Student: The target is the S-protein homolog from Lupinus luteus.

Target sequence: MIMVGSSIHTLRFFSLSLLVVSLVTLSDGRSVNIKNYLRNDLLSILCRSEDKHLGMKVLNYERELTLPIEAKISKTSTFTCNMEWNGRIHKLDVFNSERDGKVGKDLKWSIQNDRPCLWNYSTNKYDLCKYSYS

Starting nanobody, numbered sequentially: QVQLVESGGGLVQAGGSLRLSCAASGYLGNVAYMGWFRQAPGKEREGVAAMDLADGETLYADSVKGRFTISRDKGKNTVYLQMDSLKPEDTATYYCAALMVLPGGLPLRQWGQGTQVTVSS

A model of the two together, with the target as the first chain:
């Protein structure tokens, strides 16, 4: 009997592990981070782009969801999240290629009851609050 | 579409335990999570715990972590809330909720009628 089977299995495990690490490390786009600042509430969130519909995620207070932005999506597209609390749907374009295409950094959103706020890297605060839900 | 019936509430002394049940019936195909919320008199309804029905992952409010456990009976479309080490601050009406995905990717919550939990000191 030949011992080739053992070597092949070992190489397979290494290849699979390398692929998983490679996929994580080869993300070449920005990401969008969405943080629940609705005190004492669970945020139900459904995000989608033209190519991708993510399943529902529910976030506890101060927990966050990170969505990778692939280079292809950044061209003429939006990444939109529908969120529910207090019996109302709140919609936000968390990424918009026209609005955000030239920004070289990740977009970080704070979901608050009255309006969403974007992270300001100059102040290290969620103080860019000129946005609104639709 | 989905109907939710809670049971298991009651009066218990501080430090005691209760187990709430929520039986779900009707159409369940669009229900992504089931969870528990509570509302004390004069306060807004707040989230307590939820479970992703696809993979069984759970989440809890910070105020109940380590004391409350959400679980389910896969065969009966029933979720449970085991509440241990109860405090007077846990006194509230507890609501079961179904967190649903409507057409167009729209999230919606469906509520049960609620069950009263009263924790005496």
């Amino acid at each position: 009997m030949i011992m080739v089977g053992s070597s092949i299995h070992t190489l397979r495990f290494f290849s699979l592990s390398l692929l998983v690490v490679s996929l994580v490390t080869l993300s070449d786009g920005r990401s969008v981070n969405i943080k629940n600042y609705l005190r004492n509430d669970l945020l139900s969130i459904l995000c989608r782009s033209e190519d991708k519909h993510l399943g529902m995620k529910v976030l506890n207070y101060e927990r966050e969801l990170t969505l990778p932005i692939e280079a292809k999506i950044s061209k003429t597209s939006t990444f939109t999240c529908n969120m529910e609390w207090n019996g109302r749907i709140h919609k936000l374009d968390v990424f918009n290629s026209e609005r955000d295409g030239k920004v070289g950094k990740d977009l970080k959103w704070s979901i608050q009851n009255d309006r969403p706020c974007l992270w300001n890297y100059s102040t290290n605060k969620y103080d860019l609050c000129k946005y609104s839900y639709s | 579409q989905v109907q939710l019936v809670e049971s298991g509430g009651g009066l218990v002394q501080a430090g005691g335990s209760l187990r709430l049940s929520c039986a779900a019936s009707g159409y369940l195909g669009n229900v992504a999570y089931m969870g528990w919320f509570r509302q004390a008199p004069g306060k807004e309804r707040e989230g307590v715990a939820a479970m992703d029905l696809a993979d069984g992952e759970t989440l809890y409010a910070d105020s109940v972590k380590g004391r409350f456990t959400i679980s389910r009976d896969k065969g009966k479309n029933t979720v449970y809330l085991q509440m241990d080490s109860l405090k007077p601050e846990d006194t509230a009406t507890y609501y079961c909720a179904a967190l649903m995905v409507l057409p167009g990717g729209l999230p919606l919550r469906q509520w049960g009628q609620g069950t009263q939990v009263t924790v005496s000191s």

Tutor: All the structures and binding effects we discuss are computed, not measured.

Student: Will p.Pro107Met in the nanobody's CDR3 let it engage the target more strongly?

Tutor: No, far less strongly, the prediction says. Pro107 lies against the target's Leu46, Asn82, Met83, Glu84 and Ile89, whereas methionine leaves no reliable binding pose. Proline's compact ring may both fit this surface and stiffen the loop.

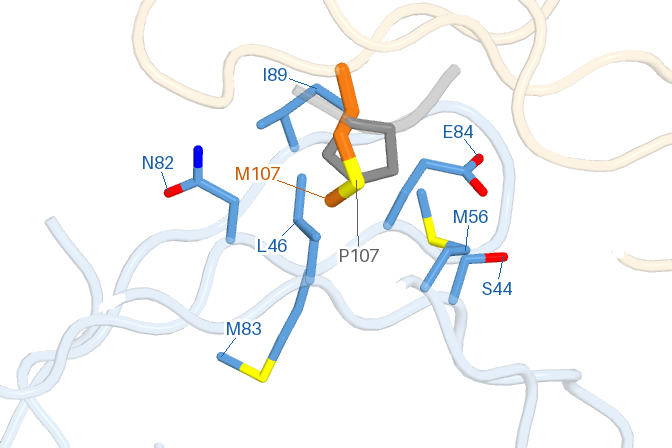
p.Pro107Met near target Leu46, Asn82 and Glu84, with the old side chain gray, the new one orange and target residues blue. Each close-up shows one of several predicted models, with close polar atoms joined by dashes; only those that persist from model to model count as bonds in the text.

Student: Does p.Tyr33Arg with p.Pro107Phe compromise recognition?

Tutor: Yes, predicted recognition suffers badly. In CDR1, Tyr33 rests on target Met56, Lys57 and Val58, hydrogen-bonding to Val58's backbone. Arg33 keeps Met56 and reaches target Ser44 and Glu84, while Phe107 spreads across more surface. But the nanobody shifts, trading framework contacts with target Asn40 and Leu42 for Asn86, apparently a poor exchange.

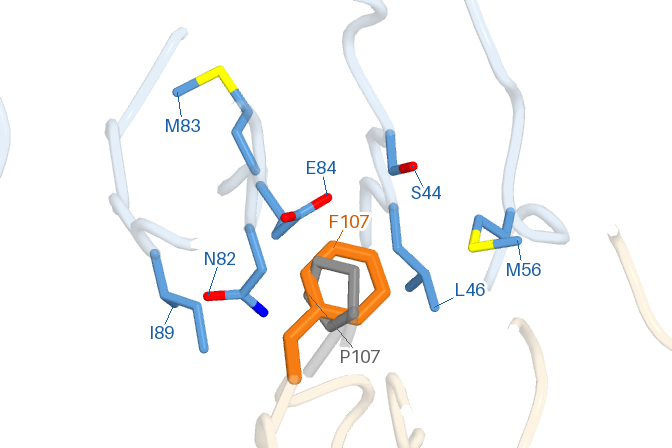
p.Pro107Phe near target Ser44, Leu46, Met56 and Glu84.

Student: How does p.Arg109Gly look for binding?

Tutor: Very poor; modelled binding deteriorates sharply. This CDR3 arginine forms salt bridges with target Asp41 and Glu84 and a hydrogen bond to Leu42's backbone. Glycine offers no side chain for either job, which probably explains why no convincing pose remains.

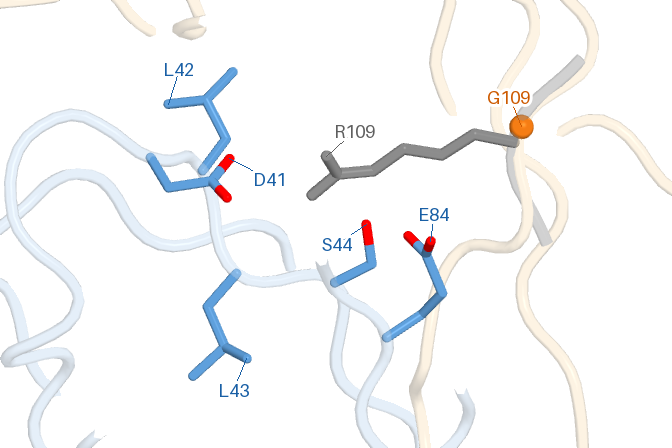
p.Arg109Gly overlaid on the earlier pose, near target Asp41, Leu42 and Glu84.

Student: Will p.Leu106Tyr strengthen engagement?

Tutor: No, the candidate is expected to bind about as strongly. Leu106 touches target Asn82, and tyrosine adds Ile89, but the binder's Tyr33 loses its hydrogen bond. These changes may offset each other. The starting nanobody remains the working design.

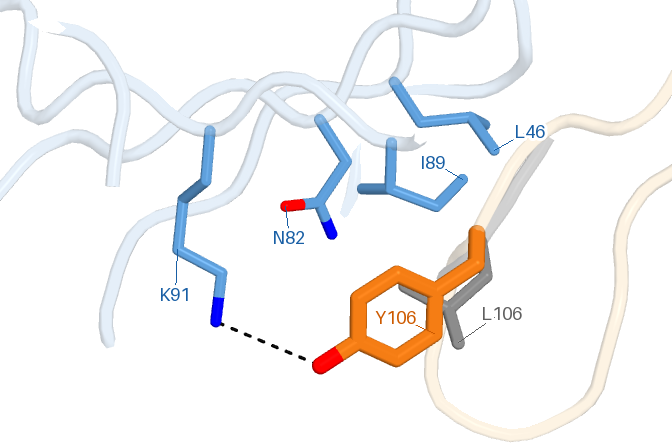
p.Leu106Tyr near target Asn82 and Ile89.

Student: Is recognition compromised by p.Pro107Phe alone?

Tutor: Yes, severely in the model. Proline's snug contacts give way to an uncertain pose, so a bulky hydrophobic ring seems no substitute, even with the binder's Tyr33 intact.

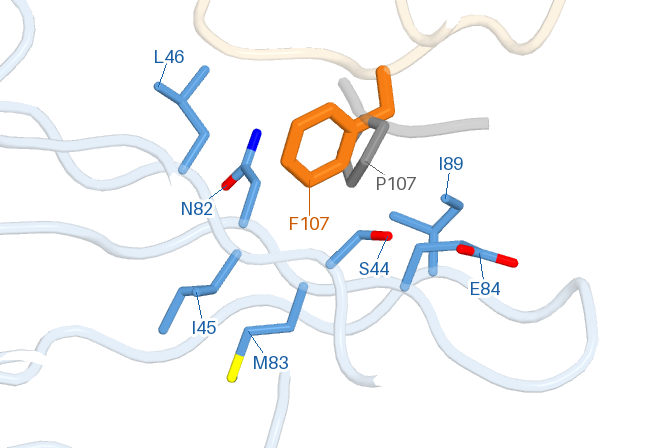
p.Pro107Phe near target Leu46, Asn82, Met83 and Ile89.

Student: How does p.Ala32Arg look?

Tutor: Poor, with a large predicted loss. Both alanine and arginine touch target Met56 from CDR1, so the contacts don't explain it. A long, charged side chain may simply suit that greasy neighbor badly.

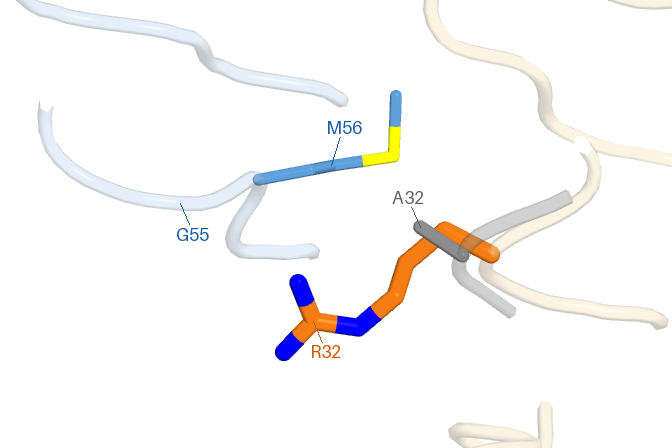
p.Ala32Arg beside target Gly55 and Met56.

Student: Will p.Val101Tyr with p.Pro107Asp give a stronger hold?

Tutor: No, the computed hold is much weaker. Val101, in CDR3, sits against target Leu46 and Met56, and the candidate has no dependable pose. Tyrosine might crowd that hydrophobic patch, or aspartate might repel target Glu84; we can't separate the effects.

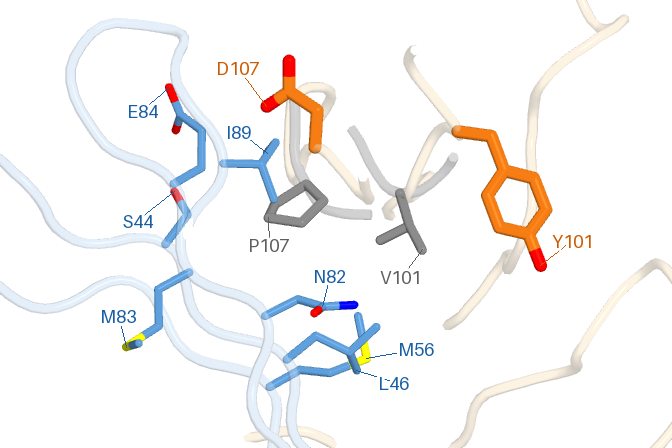
p.Val101Tyr and p.Pro107Asp near target Leu46, Met56 and Glu84.

Student: Does p.Val101Leu with p.Leu106Gln harm recognition?

Tutor: Yes, predicted recognition falls steeply, and the pose becomes doubtful. Leucine branches differently from valine against target Leu46 and Met56, while glutamine puts a polar group where leucine met target Asn82. Either could be responsible.

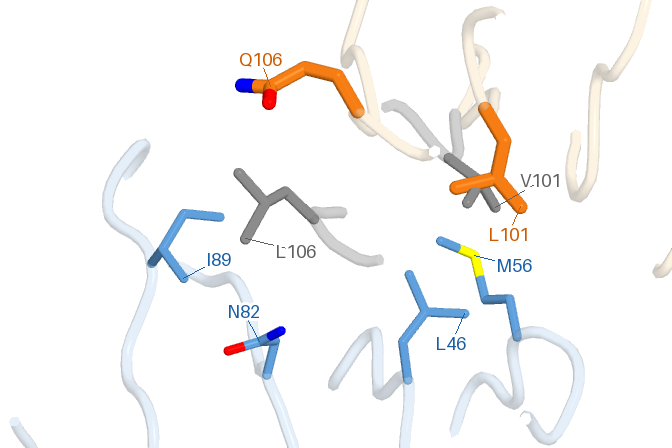
p.Val101Leu and p.Leu106Gln overlaid on the earlier pose, near target Leu46, Met56 and Asn82.

Student: What is the outlook for p.Tyr33Gln with p.Leu99Ile?

Tutor: Poor; binding is expected to deteriorate greatly. Tyr33 and CDR3's Leu99 both lean on target Val58, and after the mutations the nanobody finds no settled position. Losing the aromatic ring is a plausible cause, though isoleucine's shape could contribute.

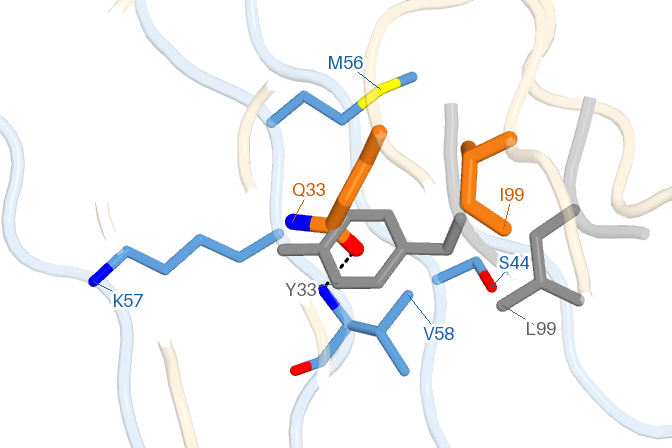
p.Tyr33Gln and p.Leu99Ile near target Met56, Lys57 and Val58.

Student: Will p.Tyr33Leu let the binder engage more strongly?

Tutor: No, far less strongly by prediction, with no trustworthy pose. Hydrophobicity alone seems insufficient along target Met56, Lys57 and Val58, since leucine lacks tyrosine's flat face and its hydroxyl.

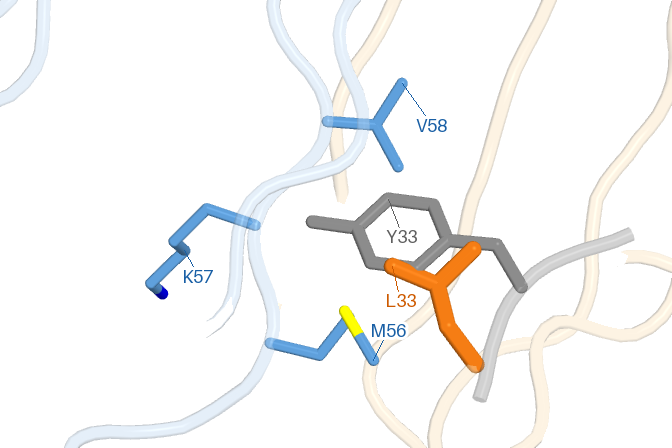
p.Tyr33Leu near target Met56, Lys57 and Val58.

Student: Does p.Gly105Asp compromise recognition?

Tutor: No, predicted recognition improves. Gly105, in CDR3, offers only a backbone hydrogen bond to target Asn82. Aspartate keeps it, forms a salt bridge with target Arg48, hydrogen-bonds to His53 and touches Leu46. The binder's Gly104 also bonds to Asn82 through its backbone, although Tyr33's hydrogen bond drops out. Placing a negative charge beside that arginine likely drives the gain. This becomes the working design.

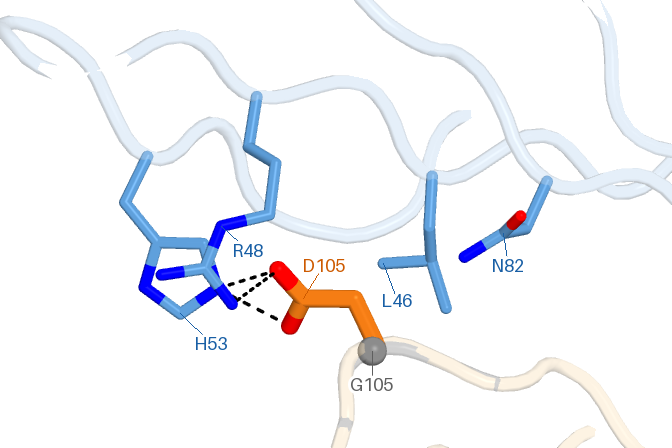
p.Gly105Asp near target Leu46, Arg48, His53 and Asn82.

Student: How does adding p.Leu59Trp and p.Val101Trp look?

Tutor: Poor; computed binding drops far below the working design's. Leu59, in CDR2, contacts target Leu42, Val58 and Asn60, while Val101 meets Leu46 and Met56. With both tryptophans, no credible pose emerges, perhaps because one or both are too large.

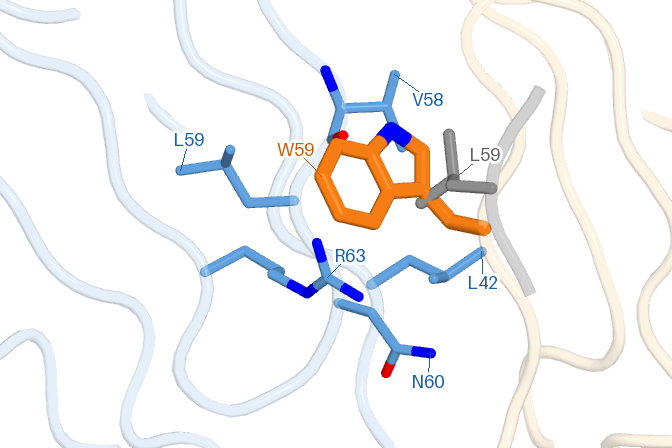
p.Leu59Trp near target Leu42, Val58 and Asn60.

Student: Will p.Tyr33Arg with p.Pro107Gly tighten engagement?

Tutor: No, modelled engagement is far weaker, and the pose is unresolved. The pair removes the ring lying along target Met56 to Val58 and the one against Leu46 and Asn82 to Glu84. Glycine may also loosen the loop, and Asp105 evidently can't compensate.

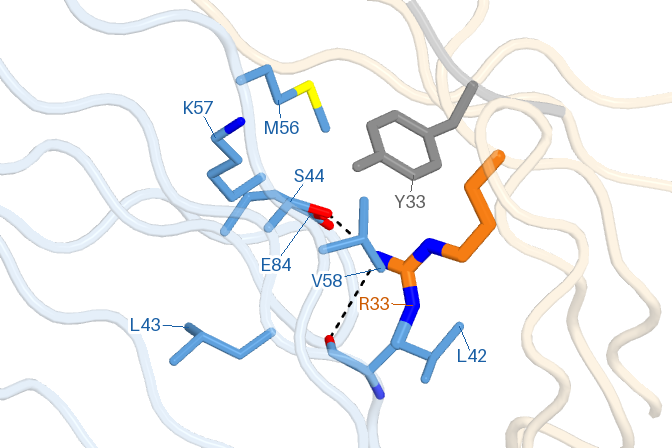
p.Tyr33Arg near target Met56, Lys57, Val58 and Glu84.

Student: Does p.Val101Ile with p.Leu108Ser impair recognition?

Tutor: No, it is predicted to improve. Isoleucine retains valine's contacts with target Leu46 and Met56, and may fill the space better with one extra carbon and the same beta branching. Leu108, also in CDR3, has no consistent target contact, and serine only grazes target Glu84, so it may help by reducing exposed hydrophobic surface. Neither gets sole credit, and both join the working design.

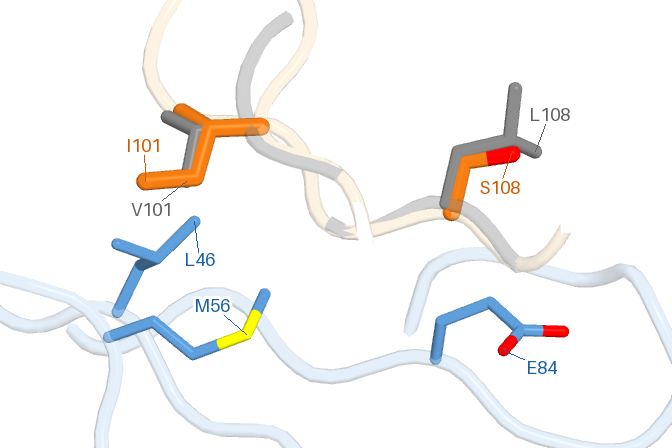
p.Val101Ile and p.Leu108Ser near target Leu46, Met56 and Glu84.

Student: How does p.Pro107Glu look for binding?

Tutor: Poor, with a steep predicted decline and no reliable pose. Glutamate would bring negative charge close to target Glu84, but uncharged replacements also fare badly, so losing proline's shape is the likelier common cause.

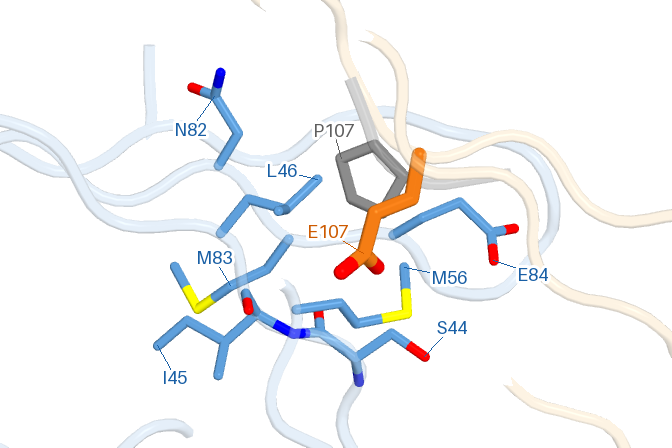
p.Pro107Glu overlaid on the earlier pose, near target Leu46, Asn82 and Glu84.

Student: Will p.Leu99Phe with p.Gly104Asp let the binder engage more strongly?

Tutor: Yes, more strongly, according to the model. Leu99 reaches only target Val58, whereas phenylalanine also covers Leu42, Ser44 and Met56. Asp104 gives up glycine's backbone bond to target Asn82 and only brushes that residue and Arg48. New hydrogen bonds link the binder's Glu44 to target Asn40, and its Arg109 to target Glu84's backbone. The ring's broader packing is a tempting explanation, but neither mutation appears alone. Both are kept.

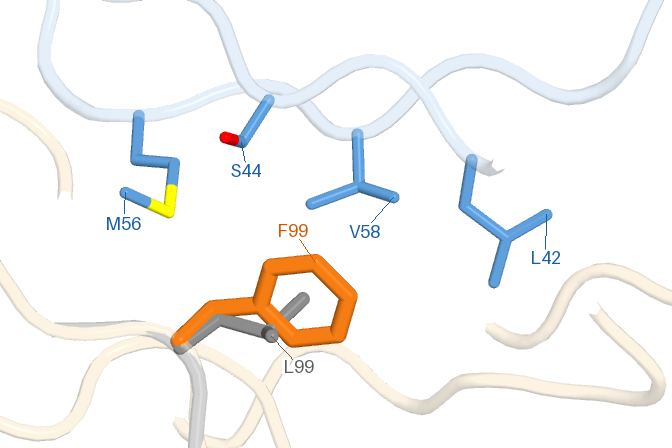
p.Leu99Phe near target Leu42, Ser44, Met56 and Val58.

Student: Which design is best overall?

Tutor: That one, carrying p.Leu99Phe, p.Val101Ile, p.Gly104Asp, p.Gly105Asp and p.Leu108Ser. It is predicted to bind far better than the starting nanobody, with a confidently modelled interface.

Final sequence: QVQLVESGGGLVQAGGSLRLSCAASGYLGNVAYMGWFRQAPGKEREGVAAMDLADGETLYADSVKGRFTISRDKGKNTVYLQMDSLKPEDTATYYCAAFMILPDDLPSRQWGQGTQVTVSS

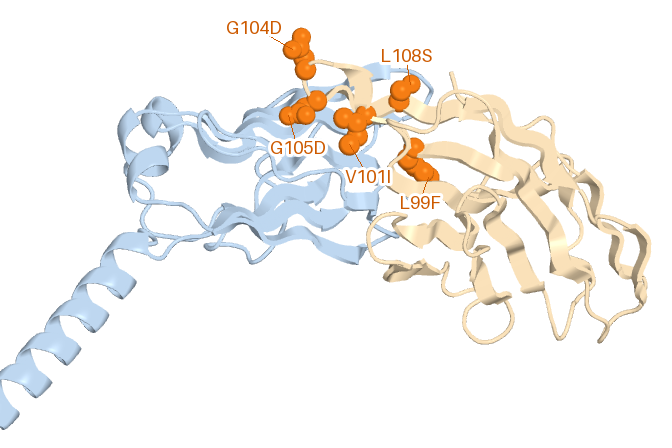
The whole final complex, with the target pale blue, the binder pale orange and side chains differing from the start as orange spheres.

Student: So what does this target want from a binder?

Tutor: The predictions favor well-fitted hydrophobic side chains on the target's strands, with complementary charges alongside. On the binder, that means tyrosine at 33 along target Met56 to Val58, proline at 107 against target Leu46 and Asn82 to Glu84, and arginine at 109 between target Asp41 and Glu84. Aspartate at 105, facing target Arg48 and His53, is the clearest single gain. Phenylalanine at 99 and isoleucine at 101 suit the surface around target Met56, though each is supported only with its partner mutation, Asp104 and Ser108 respectively. Position 106 accepts leucine or tyrosine.

The predictions argue against replacing the binder's Tyr33, Pro107 or Arg109, putting arginine at 32, or disturbing the framework's hold on target Asn40 and Leu42. Large aromatics at 59 and 101 also look risky, although that evidence comes only from paired mutations.